The starting design is a helical minibinder of 76 residues that lays its first and third helices against strands and loops of its target, the RNA polymerase subunit Rpo8 from Sulfolobaceae.

Target sequence: MLSKNSYEYQELCRITSIEQGAIRGIDVIKLDCGKIKIDVDMISQINVFTANQQVKFIISKNKPEFTNNDFCAHGYVVTEKHQESYVTIISLFGPLIRIVSDESFCNKYNISIMDHVYVCIIKT

Starting design: MNKEYLEIKIKLYSLVDRVAIFYMVYKISKEEAFKKFEEEFKELMKEFGNNFSEEKKEEFKELGKEFLEYILKELE

Predicted starting complex, target first:
């Protein structure tokens, strides 16, 4: 059992689809994490995931443990926008992660704009 | 997978990311951002692009411009 404070955000999610993104060679992994929906830009050549997989999605200021069958990358929080919902954008130094939530993700999980984080998708 | 090809794409994406951050922080126009990309891309190819044809370099440039447009749109 992980402690409540091990990671800033950790959720069991299901990959609902992997779709071609706006840019050739980059796919979008769509994650259903319950109340939170997450889109992950993934360089097609390094993708190890398939649709309908259950995965653990992690955002952490400290590097999580992972294996060669998982995905982990360093990135930073670029911005959080609020229109109908909150959209938090994390950059993996190019490829983007879009987090859609009913309330501020940054405020709820104590993450600030321009914080550096590790983002991991771990196979379960 | 062609490791050299993947490595140059990753460098290209990182370049685009830096230009996008510059755009956000310094409030430059989109036109200025694309001009900055063109200048930085030239240096990237000078340093890491020697094994690629001019046609392939042009493909990388177009990919980079498309990626920059995508990122600037997502950040708006």
């Amino acid at each position: 059992m992980l402690s409540k404070n091990s990671y800033e955000y950790q959720e069991l999610c299901r990959i609902t689809s992997i779709e071609q993104g706006a840019i050739r060679g980059i796919d979008v992994i769509k994650l259903d994490c319950g109340k939170i929906k997450i889109d992950v830009d993934m360089i097609s050549q390094i993708n190890v995931f398939t649709a309908n997989q259950q995965v653990k999605f992690i955002i952490s200021k400290n590097k999580p443990e992972f294996t060669n069958n998982d995905f982990c990358a360093h990135g930073y929080v670029v911005t959080e926008k609020h229109q109908e919902s909150y959209v938090t954008i994390i950059s993996l130094f190019g490829p983007l992660i879009r987090i859609v939530s009913d309330e501020s993700f940054c405020n709820k999980y104590n993450i600030s704009i321009m914080d550096h984080v590790y983002v991991c998708i771990i196979k379960t | 997978m062609n490791k050299e090809y993947l490595e140059i794409k990753i460098k290209l994406y990182s370049l685009v990311d830096r230009v996008a951050i510059f755009y956000m922080v310094y409030k430059i126009s989109k036109e200025e951002a694309f001009k900055k990309f063109e200048e930085e891309f030239k240096e990237l190819m000078k340093e890491f692009g020697n094994n690629f044809s001019e046609e392939k370099k042009e493909e990388f440039k177009e990919l980079g411009k498309e990626f920059l447009e995508y990122i600037l749109k997502e950040l708006e």

On the binder's helix 1, Asp17 hydrogen-bonds to target Tyr76, Ser91 and the backbone of Gly94. On helix 3, Phe67 rests against target Ile23, Ile26, Gly94 and Pro95, while Tyr70 hydrogen-bonds to target Asp41 and Arg98. All structures and effects described here come from computation and have not been checked by experiment.

## Mutant 1

What happens when the binder changes Lys9 to Arg and Glu59 to Asp?

Predicted binding is stronger, and both mutations are kept. Lys9, on helix 1, only grazes target Gln45, whereas arginine's branched tip hydrogen-bonds to it and to the backbone of target Gly25. On helix 3, Glu59 has no lasting contact, but Asp59 forms a salt bridge and a backbone hydrogen bond with target Arg24. Either mutation could account for the gain.

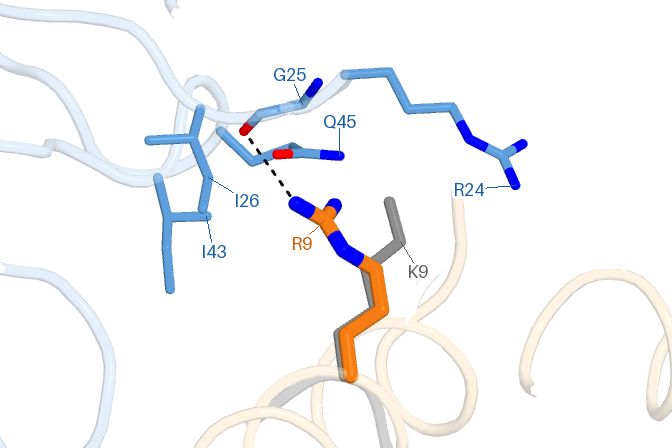
Lys9 to Arg, with the old side chain gray, the new one orange, and target residues including Gly25 and Gln45 blue. Each close-up shows one of several predicted models, with close polar atoms joined by dashes; only those that persist from model to model count as bonds in the text.

## Mutant 2

How do Asp17 to Val, Ile21 to Leu and Glu74 to Val fare together?

They are predicted to diminish binding sharply, and no reliable placement of the binder emerges. Valine cannot make Asp17's side-chain hydrogen bonds, a plausible cause, though Ile21 against target Tyr76 and Glu74 against target Leu96 change too.

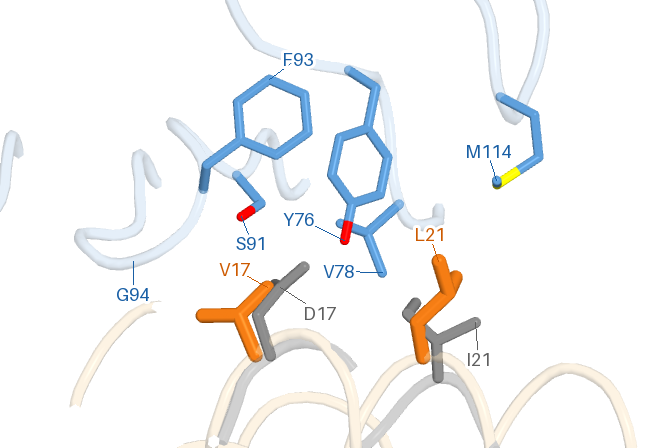
Asp17 to Val and Ile21 to Leu, near target Tyr76, Ser91 and Gly94.

## Mutant 3

What does Leu63 to Trp do on helix 3?

It is expected to hurt badly. Leucine lies against target Arg24; tryptophan also reaches target Ile23 and hydrogen-bonds to Arg24's backbone. However, binder Arg9 and Asp59 lose their hydrogen bonds, suggesting that the bulky ring unsettles the fit around this target loop.

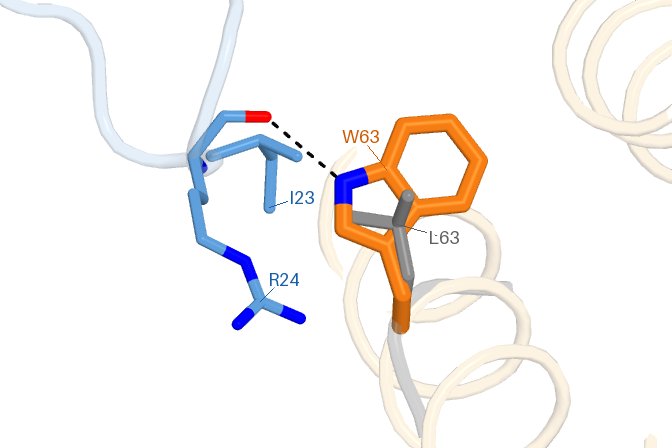
Leu63 to Trp, beside target Ile23 and Arg24.

## Mutant 4

What follows from Leu75 to Glu, at the end of helix 3?

Predicted binding is far weaker, and the binder's position becomes uncertain. Leucine sits against target Val78 and Ile89, a greasy patch that probably cannot repay the cost of stripping water from a carboxylate.

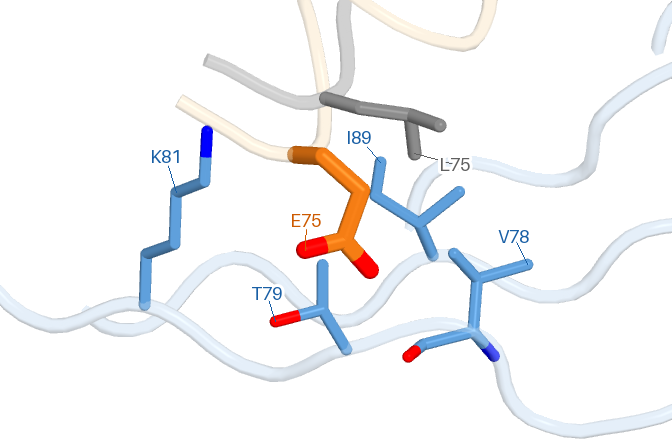
Leu75 to Glu, near target Val78, Lys81 and Ile89.

## Mutant 5

How does Leu75 to Phe compare with the best design so far?

It is predicted to boost binding and is carried forward. Phenylalanine retains target Val78 and Ile89 and adds Leu96. Fuller coverage of this nonpolar patch apparently outweighs the loss of binder Met24's contact with target Val78 and of binder Glu76's backbone bond to target Lys81.

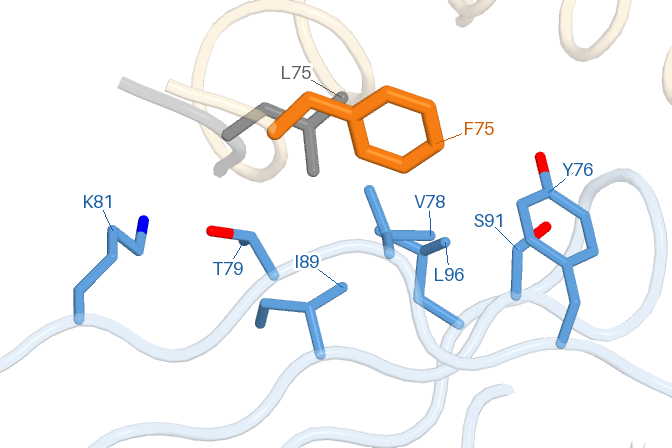
Leu75 to Phe, with target Val78, Ile89 and Leu96.

## Mutant 6

What comes of Asp17 to Asn, Leu63 to Tyr and Glu76 to Trp?

Predicted binding is greatly reduced. Asn17 still bonds to target Tyr76 and Ser91 but loses Gly94, whose backbone may prefer a carboxylate partner. Tyr63 gains a bond to target Arg24's backbone, while binder Arg9 loses target Gly25. The terminal Trp76, like the glutamate, only brushes target Lys81. No single mutation can be blamed.

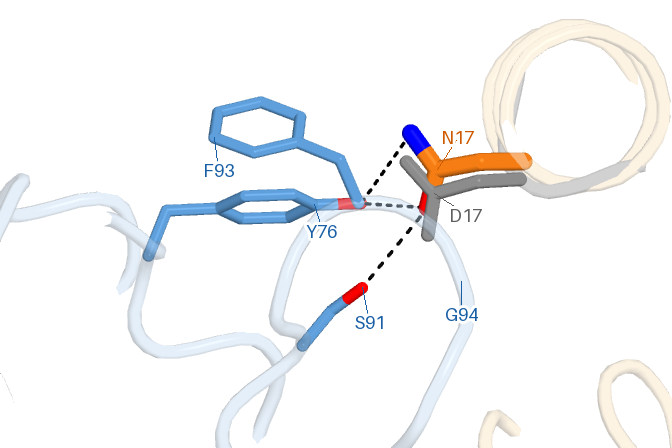
Asp17 to Asn, among target Tyr76, Ser91, Phe93 and Gly94.

## Mutant 7

What is the effect of Tyr13 to Arg, Glu66 to Asp and Glu76 to Ala?

This mutant is far inferior by the score. Tyr13, on helix 1, covers target Ile26 and Ile43, whereas arginine makes only glancing contacts, and binder Arg9 and Asp17 also lose hydrogen bonding. Since positions 66 and 76 hardly meet the target, swapping a ring for a charge on nonpolar surface is the likeliest cause.

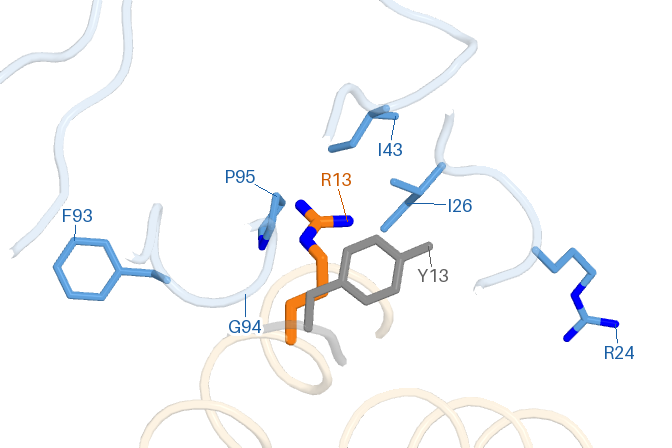
Tyr13 to Arg, near target Ile26, Ile43 and Pro95.

## Mutant 8

What if Leu63 to Trp is paired with Glu66 to Asp?

Predicted binding is much weaker. Trp63 again adds target Ile23 and the Arg24 backbone, while Asp66 stays peripheral. This time binder Arg9 keeps its bonds, so losing them cannot be tryptophan's whole problem. Binder Asp17 fits less closely against target Gly94, but the contacts do not explain so large a drop.

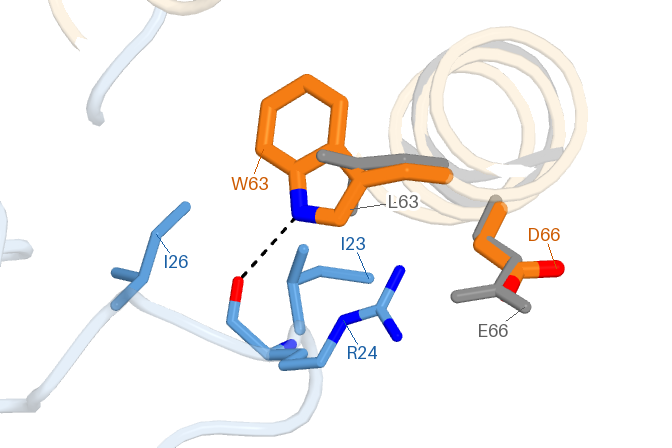
Leu63 to Trp and Glu66 to Asp, by target Ile23, Arg24 and Ile26.

## Mutant 9

What does Met1 to Leu do at the binder's tip?

Predicted binding is essentially unchanged, and methionine stays. Leucine gives up a contact with target Gln45, which seems to matter little.

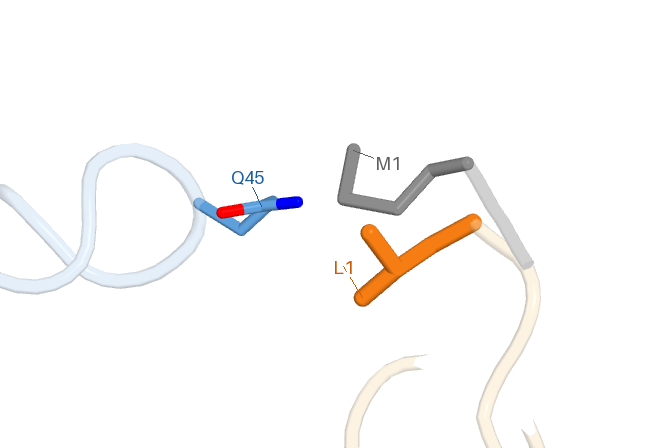
Met1 to Leu, with target Gln45.

## Mutant 10

How does the design respond to Glu54 to Lys, Phe67 to Met and Ile71 to Leu, all on helix 3?

Predicted binding is improved, and all three are kept. Position 54 has no stable contact either way. Met67 meets the same target Ile23, Ile26 and Gly94 as phenylalanine, and Leu71 the same Gly94 and Leu96 as isoleucine. Binder Met24 regains target Val78. A subtly better fit is possible, but the contacts single out no mutation.

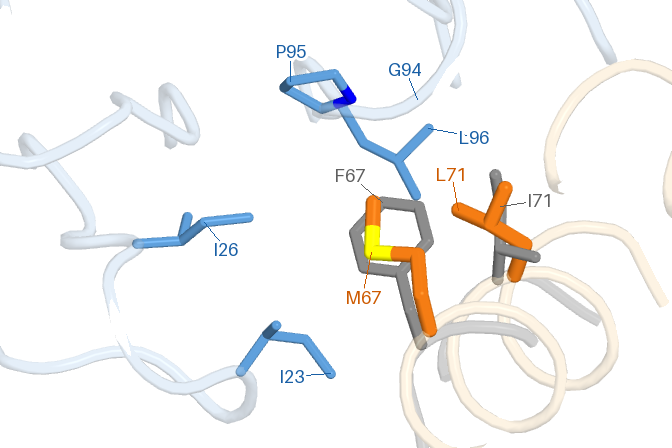
Phe67 to Met and Ile71 to Leu, with target Ile23, Ile26, Gly94 and Leu96.

## Mutant 11

What results from Met1 to Leu with Ile21 to Leu?

Predicted binding stays about level, so neither is adopted. Position 1 makes no lasting contact with either residue. Leu21 keeps target Tyr76 and adds Met114, perhaps offset by binder Phe75 losing target Ile89.

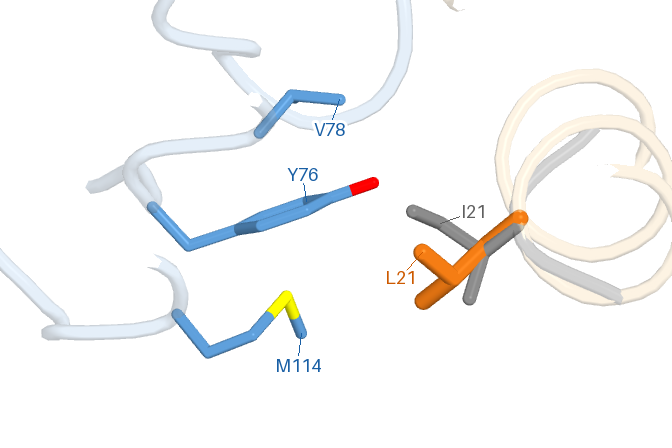
Ile21 to Leu, near target Tyr76, Val78 and Met114.

## Mutant 12

How do Leu63 to Trp, Glu66 to Asp and Glu69 to Asp perform?

They are expected to hurt. The acidic positions have little or no contact before or after. Trp63 makes its familiar additions at target Ile23 and Arg24, while binder Arg9 and Asp59 lose hydrogen bonds to that loop and Leu71 loses target Gly94. Bulk at 63 is again the suspect.

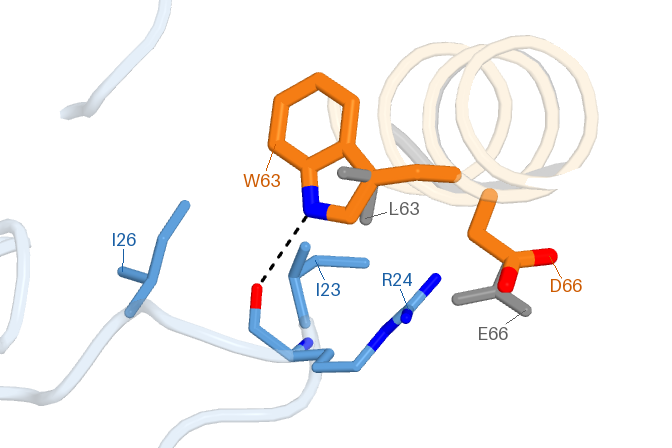
Leu63 to Trp and Glu66 to Asp, facing target Ile23, Arg24 and Ile26.

## Mutant 13

What about Leu63 to Trp with Met67 to Phe?

Predicted binding is reduced. Phe67 touches the same target residues as methionine. Trp63 again reaches target Ile23, and binder Arg9 and Asp59 lose their hydrogen bonds just as with tryptophan alone, which points to position 63.

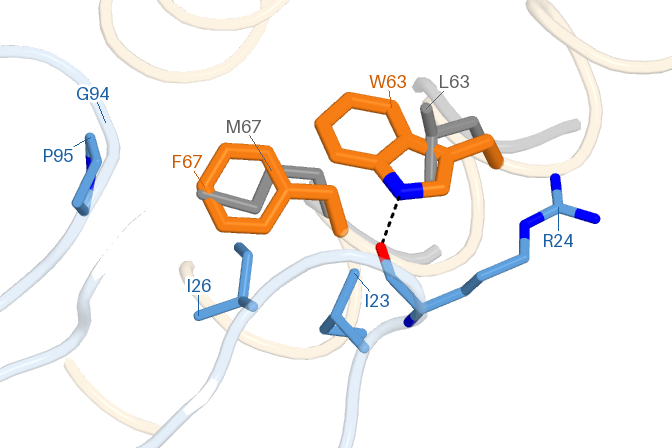
Met67 to Phe and Leu63 to Trp, with target Ile23, Arg24, Ile26 and Gly94.

## Mutant 14

Where do Asp17 to Ile and Met67 to Ala lead?

They are predicted to diminish binding severely, leaving no trustworthy model of the complex. Isoleucine cannot replace aspartate's hydrogen bonds, and alanine is probably too short to cover target Ile23 and Ile26. Either loss could be responsible.

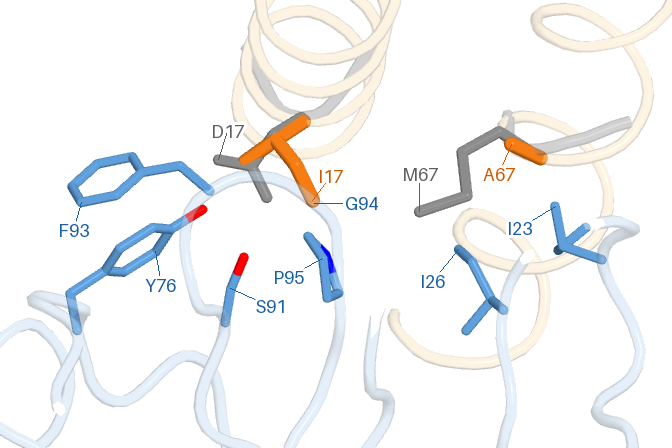
Asp17 to Ile and Met67 to Ala, laid onto the earlier design's pose near target Ile23, Ile26, Tyr76 and Ser91.

## Mutant 15

What is the net result of Tyr13 to Phe, Ile21 to Phe and Glu74 to Ser?

Predicted binding hardly moves, and the best design so far stands. Phe13 keeps target Ile26 and trades Ile43 for Ile23, Gly94 and Pro95. Phe21 adds target Met114. Ser74 loses target Leu96 but keeps its backbone bond to Lys81. Binder Arg9 switches its bonding to target Arg24's backbone, and Asp59 loses its backbone bond. Gains and losses may cancel.

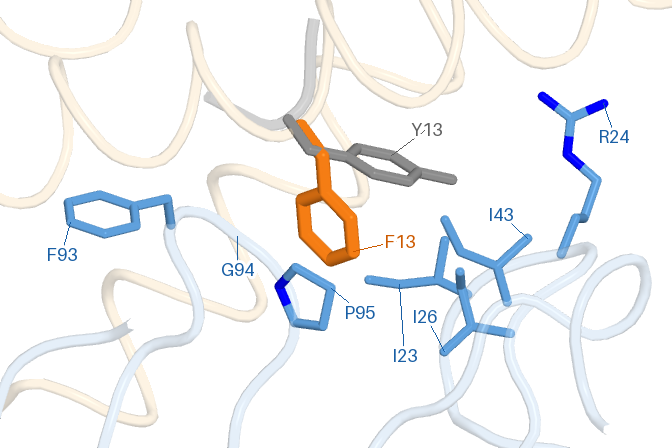
Tyr13 to Phe, among target Ile23, Ile26, Ile43 and Pro95.

## Mutant 16

What happens with Lys42 to Glu and Met67 to Phe?

Predicted binding is about the same, and neither is kept. Position 42, on helix 2, does not engage the target. Phe67 preserves methionine's partners, though binder Leu71 loses target Gly94, so either side chain appears to suit position 67.

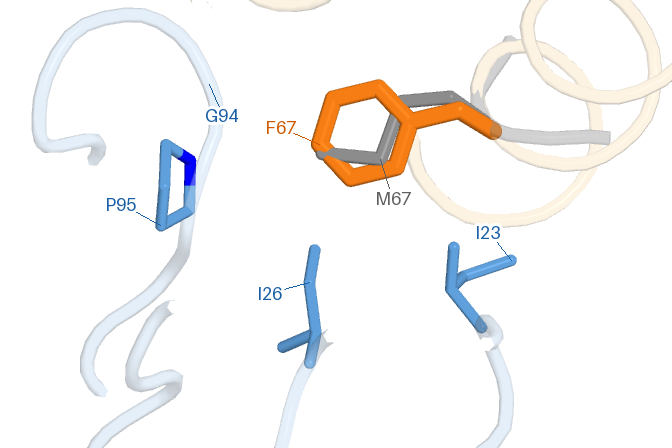
Met67 to Phe, against target Ile23, Ile26, Gly94 and Pro95.

## What the predictions favor

The best design overall is mutant 10, with far stronger predicted binding than the start. It carries Lys9 to Arg, Glu54 to Lys, Glu59 to Asp, Phe67 to Met, Ile71 to Leu and Leu75 to Phe.

Final design: MNKEYLEIRIKLYSLVDRVAIFYMVYKISKEEAFKKFEEEFKELMKEFGNNFSKEKKEDFKELGKEMLEYLLKEFE

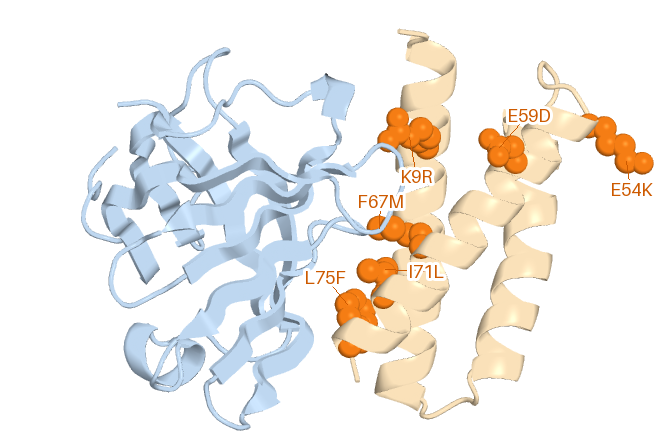
The final complex, with the target pale blue, the binder pale orange and side chains that differ from the start as orange spheres.

The predictions favor a polar anchor surrounded by nonpolar packing. Binder Asp17 bonds to target Tyr76, Ser91 and Gly94, and every mutant replacing it fares far worse, though always alongside other mutations. Around it, the favored binder has an aromatic ring at 13, hydrophobic residues at 21 and 71, methionine or phenylalanine at 67, and phenylalanine at 75 over target Val78, Ile89 and Leu96. Binder Arg9 and Asp59 together add polar links to target Arg24, Gly25 and Gln45, while Tyr70, never varied, holds target Asp41 and Arg98.

The predictions argue against glutamate at 75, probably against arginine at 13, and against replacing Leu63 with a large aromatic ring, whose extra contacts consistently come with weaker predicted binding.